# Mutations at the interface of an antibody Fv with a putative iron-regulated membrane protein

The antibody covers a surface of largely nonpolar helices and an adjoining loop on a putative iron-regulated membrane protein from Aureimonas pseudogalii. Every structure and binding outcome described here comes from prediction, and none from experiment.

Target sequence: MPDIYAIAVSVTELAQPGIKPKDLIEAVRERHPAASKKQIVRGAFMAVITQVEAEPGKAARMHEAAISGVFDDSEPRSSGKGMKYNKKTPKSEK

Starting Fv: VH: EVQLVESGAEVVKPGASVKMSCKASGYTSRNSVSHWIKQTPGQGLEWIGAINIFYGTTSYTQKFKVKATLTSDKSSSTAYMQLSSLTSEDSAVYFCARPLLTTRRISIYWGQGTSVTVSS VL: DIVMTQSPASLTVSLGQRATISCRASKSINKEGLNALHWYQQRPGQPPKLLIYLASKLASGVPARFNGSGSGTDFTLNIHPVEEEDAATYYCQHLFGLLATFGSGTKLEIK

The predicted pose of the binder on its target:
Amino acid sequence: MPDIYAIAVSVTELAQPGIKPKDLIEAVRERHPAASKKQIVRGAFMAVITQVEAEPGKAARMHEAAISGVFDDSEPRSSGKGMKYNKKTPKSEK
Amino acid sequence: EVQLVESGAEVVKPGASVKMSCKASGYTSRNSVSHWIKQTPGQGLEWIGAINIFYGTTSYTQKFKVKATLTSDKSSSTAYMQLSSLTSEDSAVYFCARPLLTTRRISIYWGQGTSVTVSS
Amino acid sequence: DIVMTQSPASLTVSLGQRATISCRASKSINKEGLNALHWYQQRPGQPPKLLIYLASKLASGVPARFNGSGSGTDFTLNIHPVEEEDAATYYCQHLFGLLATFGSGTKLEIK
């Protein structure tokens, strides 16, 4: 069974500059193939809560990965309602 | 074993600057963050900000953005805090602290504090 | 922008009895079942010492008579049975990302 402390350590090590949330989740899953997306999201929140890294962009990347995993699990969306389509949106900004 | 050693007490005049240090030994993580906390007599703990020792990146509470400047020396695992334009309100004990996340637990190591007295 | 409200400011407890200290966050600090709340003990003349992290987990070397509980916005530190060495000031702390906030502290005296 995956250990939340081990997952959180991996999140901290893999959250490199420029890494996108999906890529971070996938890199963590490669190290922890038995971990569910929910377990990876909890590990990412644990890393943010314990704050072992003061770089603002790194904490934001970890937080975005945690949020992205939660939304992916809860909704098969398209939802369109204009949210994503603006991505170009929307650009939204990165 | 991890130890944080802070620099010695300072007695300074109003308007001066002071620079204190916090050196870690036994701390081997590349993601070493040093936090700084102020404690005035009769008051609680006040978080000032933090610095990543290796990258030099910083974060501050709004109140301290002008007052405090955090720097580091990664080769010696030392964090520095400079306080500028000192007034009697800056007289306090200043702690450094470093969290450590391992595969088994979370630990937070504290220095013994640096006393700063601003004498008018 | 989270405010940590800690009560009481001080309390006096008889040796062997229970001390109860409360900490309230201005909004929920629970993230996926993890509560971003820590408790510290500070004895006079010493730096703070981590007692409890993530609301309920005992730090290394902390005796089992310390117990943290709560979730979301309301958190409690219990000390039972209270011993003479527990005379100290106790702080709750919210830590999330690059920001930290301490409660105002609770001074515990033993009679």
């Amino acid at each position: 069974m995956p250990d939340i402390y081990a997952i959180a350590v991996s999140v901290t090590e893999l959250a490199q500059p420029g890494i996108k949330p999906k890529d971070l989740i996938e890199a963590v899953r490669e190290r922890h193939p038995a971990a569910s997306k929910k377990q990876i999201v909890r590990g990412a929140f644990m890393a943010v809560i314990t704050q072992v890294e003061a770089e603002p962009g790194k904490a934001a990347r970890m937080h975005e990965a945690a949020i992205s995993g939660v939304f992916d699990d809860s909704e098969p969306r398209s939802s369109g309602k204009g949210m994503k389509y603006n991505k170009k949106t929307p650009k939204s900004e990165k | 074993e991890v130890q944080l050693v802070e620099s010695g007490a300072e007695v300074v005049k109003p308007g001066a600057s002071v620079k204190m240090s916090c050196k870690a030994s036994g701390y081997t993580s590349r993601n070493s963050v040093s936090h700084w906390i102020k404690q005035t007599p009769g008051q609680g703990l006040e978080w000032i900000g933090a610095i990543n020792i290796f990258y030099g990146t910083t974060s501050y509470t709004q109140k301290f953005k002008v007052k405090a400047t955090l720097t580091s020396d990664k080769s010696s695992s030392t964090a520095y805090m400079q306080l500028s334009s000192l007034t009697s309100e800056d007289s306090a004990v200043y702690f450094c602290a470093r969290p450590l996340l391992t595969t088994r637990r979370i630990s937070i190591y504290w220095g013994q504090g640096t006393s700063v007295t601003v004498s008018s | 922008d989270i405010v940590m409200t800690q009560s009481p400011a001080s309390l006096t407890v008889s040796l062997g009895q229970r001390a109860t200290i409360s900490c309230r966050a201005s909004k929920s600090i629970n993230k996926e079942g993890l509560n971003a709340l820590h408790w510290y003990q500070q004895r006079p003349g010493q730096p703070p010492k981590l007692l409890i992290y993530l609301a309920s987990k005992l730090a290394s070397g902390v005796p089992a008579r310390f117990n943290g509980s709560g979730s979301g916005t309301d958190f409690t530190l219990n000390i039972h049975p209270v011993e003479e060495e527990d005379a100290a000031t106790y702080y709750c702390q919210h830590l999330f990302g690059l920001l930290a906030t301490f409660g105002s502290g609770t001074k515990l005296e033993i009679k």

Numbering is sequential along each chain rather than by an antibody scheme. Antibody residues are marked VH or VL, and unmarked residues belong to the target. Each design is built on and compared with the baseline, the best design up to that point.

## VH arginine 105 to tryptophan, VL phenylalanine 96 to isoleucine

VH Arg105 in CDR-H3 only grazes Tyr5, while VL Phe96 in CDR-L3 packs against helical Phe45, Val48 and Ile49. The pair of mutations is predicted to be neutral, and the baseline stands. The tryptophan stays peripheral and the smaller isoleucine keeps only Ile49. New contacts, from VH Ala50 to Ala54 and VL Tyr40 to Gln51, may offset the loss.

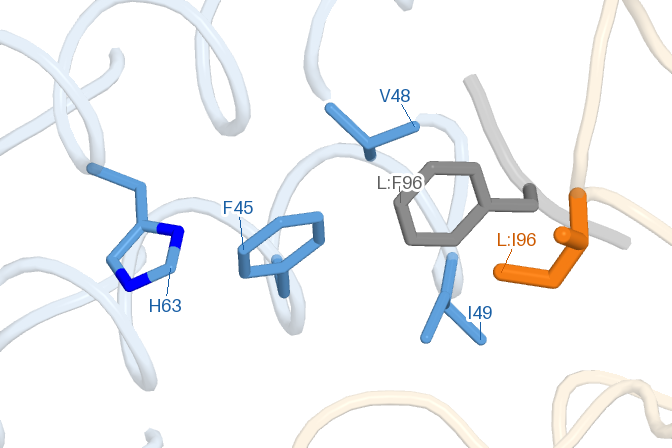
VL phenylalanine 96 to isoleucine near Phe45, Val48 and Ile49, with the old side chain gray, the new one orange and target residues blue. The close-ups each come from a single predicted structure, whose polar contacts are dashed; a bond that most other predictions lack is treated as absent in the text.

## VH threonine 102 to isoleucine, VL leucine 34 to proline

VH Thr102 skims Tyr5 and Val9, whereas VL Leu34 in CDR-L1 lies against Ile4, Arg42, Phe45, Met46 and Ile49. Predicted affinity falls sharply, and both mutations are discarded. No reliable complex emerges. Proline plausibly cannot fill the leucine's hydrophobic site and may distort the loop, although the VH mutation could contribute.

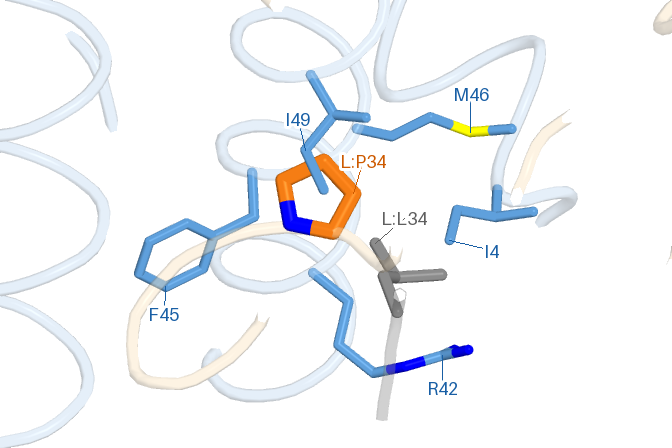
VL leucine 34 to proline, overlaid on the baseline pose beside Phe45, Met46 and Ile49.

## VL histidine 38 to arginine

VL His38, at the end of CDR-L1, makes marginal contact with Ile49. The design ranks level with the baseline and is not kept. Arginine hydrogen-bonds to the Thr50 backbone, and VH Ile106 gains Met46. The cost of desolvating a charge may cancel these gains.

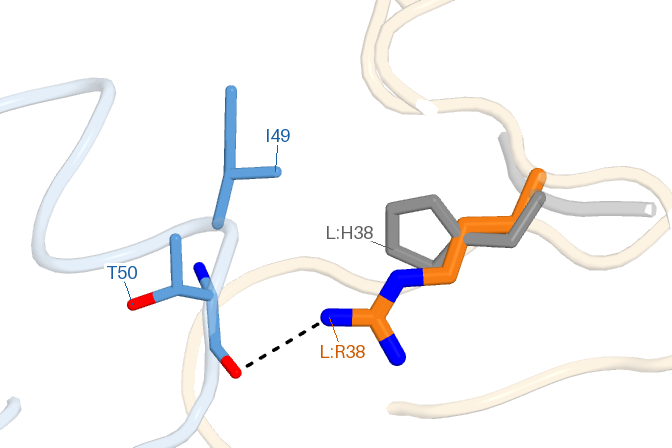
VL histidine 38 to arginine beside Ile49 and Thr50.

## VH arginine 104 to proline, VL leucine 95 to proline

VH Arg104 brushes Tyr5, and VL Leu95 in CDR-L3 rests on Gln51. Predicted affinity rises, making this the new baseline. VH Pro104 packs on Tyr5 and hydrogen-bonds to it through the backbone, while VL Pro95 adds Ile49. The prolines may stiffen their loops in suitable shapes, but their contributions cannot be separated.

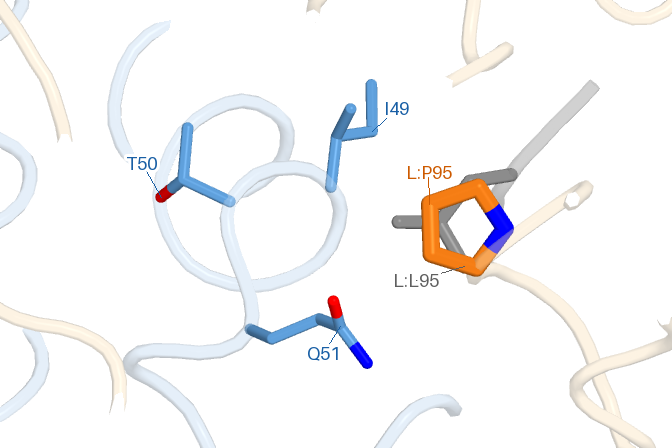
VL leucine 95 to proline beside Ile49, Thr50 and Gln51.

## VL glutamate 32 to lysine, VL leucine 34 to proline

VL Glu32 packs on Val41, Arg42 and Phe45, with a backbone hydrogen bond to Arg42. VL Leu34 covers Arg42, Phe45, Met46 and Ile49. By the model, this design is far less likely to bind, and it is dropped. Its placement is again uncertain, which casts suspicion on the recurring proline, though lysine could also repel Arg42.

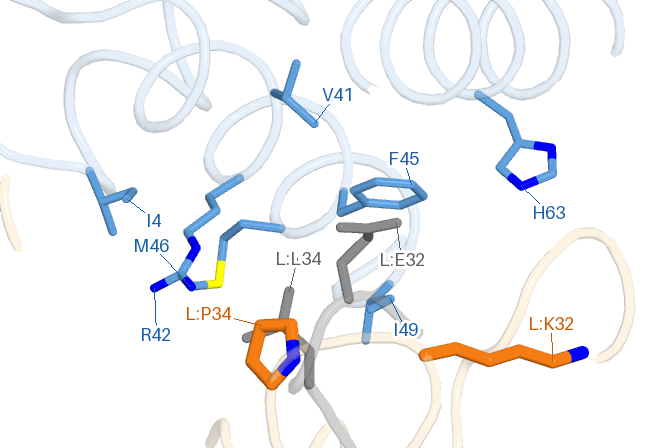
VL glutamate 32 to lysine and leucine 34 to proline, with Val41, Arg42, Phe45 and Ile49.

## VH serine 59 to tyrosine

VH Ser59 in CDR-H2 hydrogen-bonds to the backbone of Ala54 in the target loop. The mutation is predicted to be beneficial and joins the baseline. Tyrosine packs on Ala54, Glu55, Tyr85 and Lys87 and hydrogen-bonds to Glu55. Neighboring VH residues also engage the target's tail, while VH Val33 leaves the loop. The ring probably helps by covering surface that serine cannot reach.

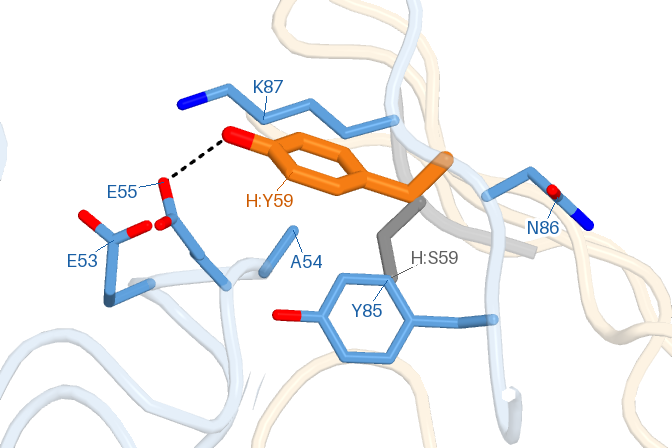
VH serine 59 to tyrosine near Ala54, Glu55, Tyr85 and Lys87, with the earlier antibody overlaid on the new pose.

## VL leucine 98 to isoleucine

VL Leu98 in CDR-L3 packs on Pro56 and Tyr85 and shares a backbone hydrogen bond with Ala54. Predicted affinity is essentially unchanged, so leucine stays. Isoleucine preserves these contacts, suggesting that either branched hydrocarbon suits the site.

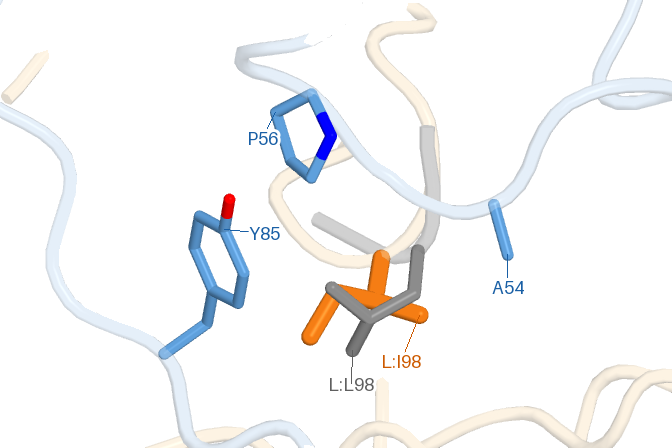
VL leucine 98 to isoleucine beside Ala54, Pro56 and Tyr85.

## VH arginine 105 to leucine, VL glycine 33 and leucine 34 to phenylalanine

VH Arg105 and VL Gly33 sit at the margins, near Tyr5 and Arg42 respectively, while VL Leu34 occupies the patch around Met46. The result is a much poorer predicted binder and is set aside. The model cannot settle on a pose. Adjacent rings may crowd CDR-L1 against the helix, so hydrophobicity alone seems insufficient, though no mutation is isolated.

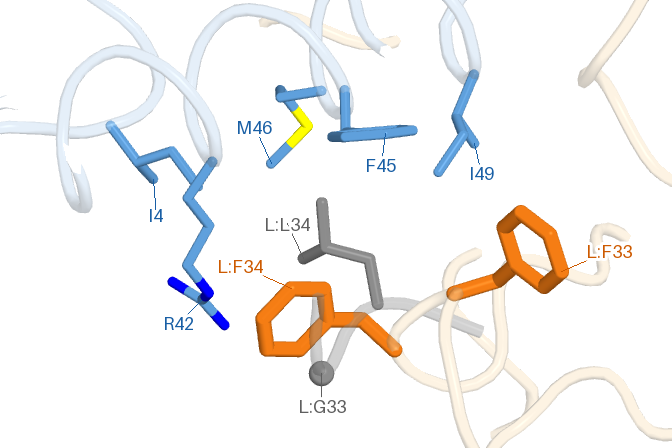
VL glycine 33 and leucine 34 to phenylalanine, overlaid on the baseline pose near Arg42, Phe45 and Met46.

## VH leucine 101 to histidine, VH threonine 103 to glutamate

In CDR-H3, VH Leu101 packs on Tyr5, Val9 and Val52, and VH Thr103 on Asp3, Tyr5 and Ala6. This design ranks lower and is not retained. Histidine keeps the leucine's partners and adds hydrogen bonds to Thr50 and the Tyr5 backbone. Glutamate loses the threonine's packing and sits near Asp3, making charge repulsion the likelier liability.

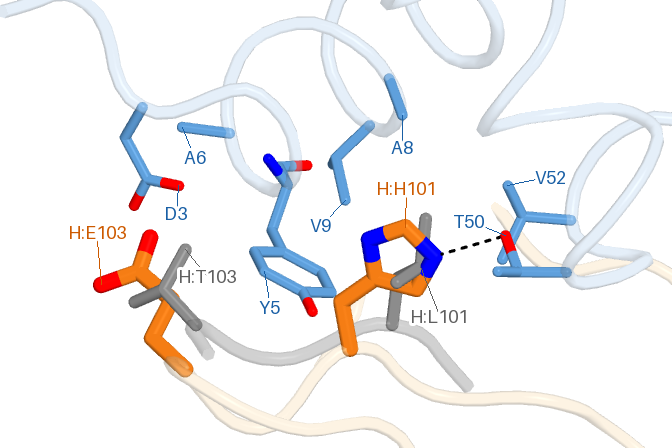
VH leucine 101 to histidine and threonine 103 to glutamate, with Asp3, Tyr5, Val9 and Thr50.

## VL alanine 36 to phenylalanine, VL histidine 38 to asparagine

VL Ala36 in CDR-L1 sits against Ile49, and VL His38 lightly touches Ile49 and Thr50. Together the mutations are predicted to be strongly deleterious, and neither is kept. Phenylalanine reaches Phe45 and asparagine bonds to the Ile49 backbone, but the pose shifts and VH Tyr55 loses its hydrogen bond to Glu13. The ring may be too large for the alanine's space.

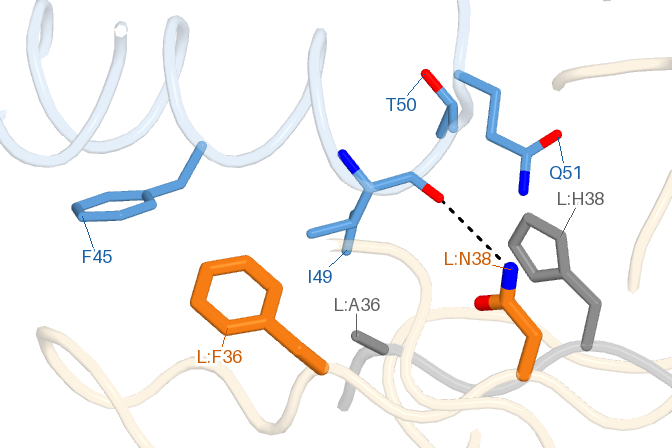
VL alanine 36 to phenylalanine and histidine 38 to asparagine near Phe45, Ile49 and Thr50.

## VH leucine 101 to phenylalanine, VL phenylalanine 96 and glycine 97 to lysine

VH Leu101 contacts Tyr5, Val9 and Val52, and VL Phe96 contacts Phe45, Val48 and Pro56. The VL Gly97 backbone hydrogen-bonds to Val48 and Gln51. Predicted affinity falls, leaving the baseline in place. VH Phe101 extends to Ala8, Met46 and Ala47, but the lysines scarcely engage the target and the glycine's bonds disappear. The CDR-L3 losses probably outweigh the added packing.

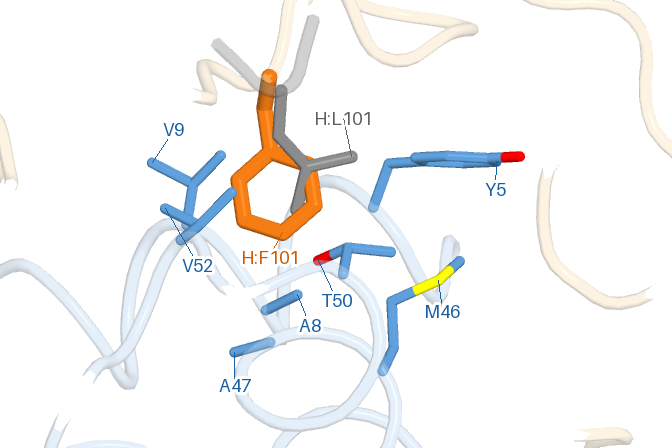
VH leucine 101 to phenylalanine among Tyr5, Ala8, Val9, Met46 and Ala47.

## VL proline 95 to arginine

VL Pro95 packs on Ile49 and Gln51. This single mutation ranks far lower, and proline remains. Arginine keeps Gln51 but loses Ile49, and CDR-H2 contacts with Lys87 and Lys88 vanish. A long, charged side chain appears ill-suited to a site that accommodates leucine or proline.

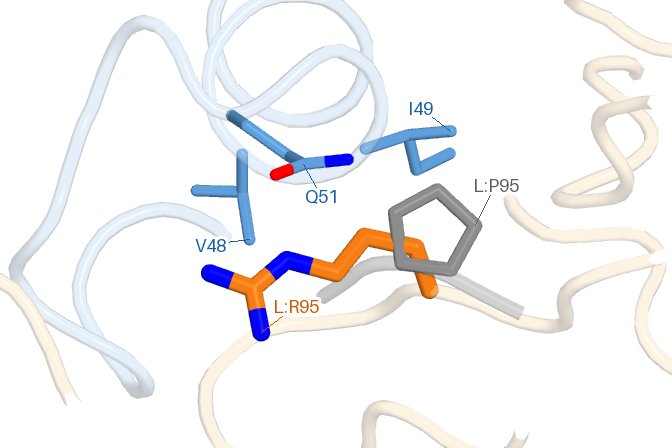
VL proline 95 to arginine beside Val48, Ile49 and Gln51.

## VH leucine 101 to histidine, VL lysine 31 to arginine, VL leucine 98 to isoleucine

VH Leu101 lies on Tyr5, Val9 and Val52, VL Lys31 in CDR-L1 on Phe45 and Ile49, and VL Leu98 on Pro56 and Tyr85. The combination is a better predicted binder and becomes the baseline. Histidine again supplements its packing with hydrogen bonds to Thr50 and the Tyr5 backbone. Arginine keeps the lysine's partners, and isoleucine packs on Ala54 and Pro56. Since the isoleucine was neutral alone, histidine's polar contacts are a plausible source of the gain, although arginine may share the credit.

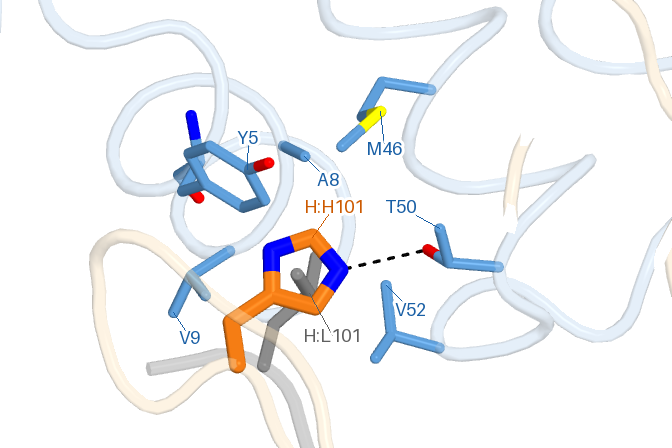
VH leucine 101 to histidine among Tyr5, Val9, Thr50 and Val52.

## VH threonine 103 to glutamate, VL arginine 31 to alanine, VL glutamate 32 to leucine

VH Thr103 now only skirts Asp3 and Tyr5. VL Arg31 covers Phe45 and Ile49, while VL Glu32 touches Phe45 and bonds through its backbone to Arg42. Predicted affinity falls steeply, and all are rejected. The new glutamate again approaches Asp3, and alanine loses Ile49. Leucine adds packing but removes a negative charge near Arg42. Any of these could contribute.

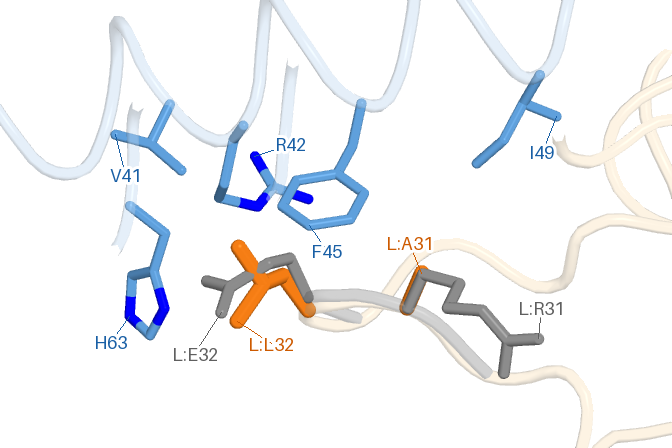
VL arginine 31 to alanine and glutamate 32 to leucine near Val41, Arg42, Phe45 and Ile49.

## VL phenylalanine 96 to glutamate

VL Phe96 nestles among Phe45, Val48, Ile49 and Pro56. The model finds this design much less likely to bind, so phenylalanine stays. No trustworthy pose is obtained. Burying a carboxylate in this nonpolar patch is probably costly, consistent with the earlier designs in which isoleucine is tolerated and lysine disengages.

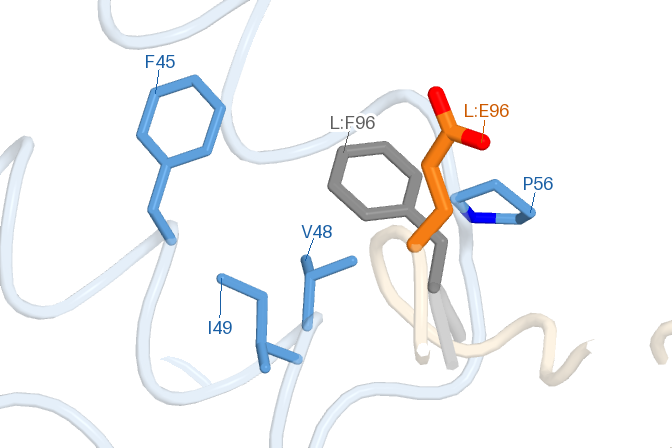
VL phenylalanine 96 to glutamate, overlaid on the baseline pose among Phe45, Val48, Ile49 and Pro56.

## VH tyrosine 55 to lysine, VH proline 99 to leucine, VL arginine 31 to leucine

VH Tyr55 in CDR-H2 hydrogen-bonds to the Glu13 backbone and covers Ala15, Gln16 and Pro17. VH Pro99 in CDR-H3 touches Gln51 and Val52, and VL Arg31 touches Phe45 and Ile49. The design ranks far below the baseline and is abandoned. In a shifted pose, lysine forms a salt bridge with Glu53 but lies near Lys58. VL Leu31 keeps its partners, whereas VH Leu99 and VH His35 lose Gln51. The salt bridge seemingly cannot replace the lost contacts.

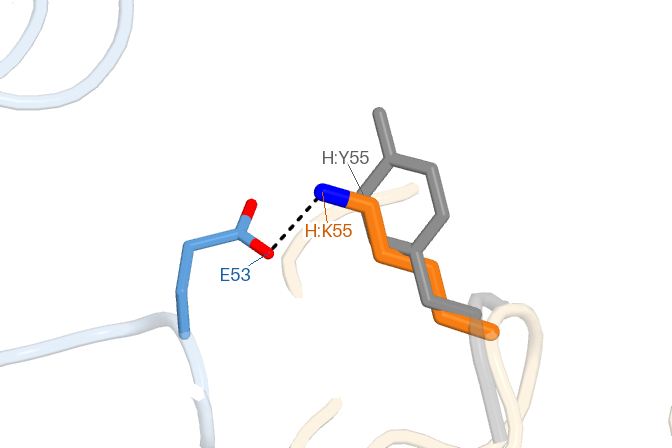
VH tyrosine 55 to lysine near Glu53, with the earlier antibody overlaid on the new pose.

## VH arginine 30 to threonine, VH tyrosine 59 to serine, VL arginine 31 to lysine

VH Arg30 in CDR-H1 grazes Glu13, VH Tyr59 packs on Ala54 and Glu55, and VL Arg31 lies across Phe45 and Ile49. The set is predicted to be deleterious and is not adopted. Threonine remains peripheral, serine hydrogen-bonds to Glu55 but loses Ala54, and lysine loses Phe45. Reduced coverage is a likely cause, in keeping with the earlier gain from tyrosine.

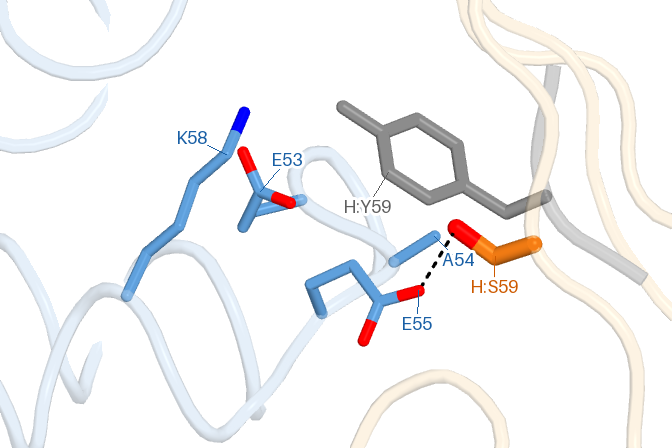
VH tyrosine 59 to serine near Glu53, Ala54 and Glu55.

## The best design

The best design carries VH Tyr59, His101 and Pro104 with VL Arg31, Pro95 and Ile98. It ranks far above the starting Fv, and its interface is predicted with confidence.

Final Fv: VH: EVQLVESGAEVVKPGASVKMSCKASGYTSRNSVSHWIKQTPGQGLEWIGAINIFYGTTYYTQKFKVKATLTSDKSSSTAYMQLSSLTSEDSAVYFCARPLHTTPRISIYWGQGTSVTVSS VL: DIVMTQSPASLTVSLGQRATISCRASKSINREGLNALHWYQQRPGQPPKLLIYLASKLASGVPARFNGSGSGTDFTLNIHPVEEEDAATYYCQHPFGILATFGSGTKLEIK

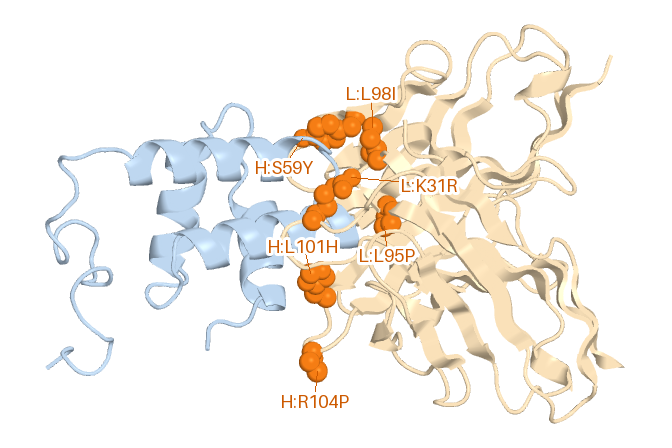
The whole final complex, with the target pale blue, the antibody pale orange and side chains that differ from the start as orange spheres.

## What the predictions favor

The predictions favor well-fitted nonpolar side chains on the helical patch of Phe45, Met46, Val48 and Ile49: leucine at VL 34, a hydrophobic residue at VL 96, proline at VL 95 and a small residue at VL 36. At the patch's edge, VL 31 suits a long side chain such as arginine, and VL Gly97 provides backbone bonds to Val48 and Gln51.

Around Tyr5 and Thr50, the preferred arrangement combines packing with hydrogen bonding, through histidine at VH 101 and proline at VH 104. The loops suit tyrosines, at VH 55 over Ala15 to Pro17 and at VH 59 over Ala54 and Glu55, with leucine or isoleucine at VL 98 against Pro56.

The model disfavors glutamate at VL 96 and arginine at VL 95, each tested alone. Combined mutations also argue, less directly, against an acid near Asp3, proline at VL 34, extra rings in CDR-L1 and lysine at VL 96 and 97. Added contacts bring no predicted benefit in the designs where the pose shifts and established ones are lost.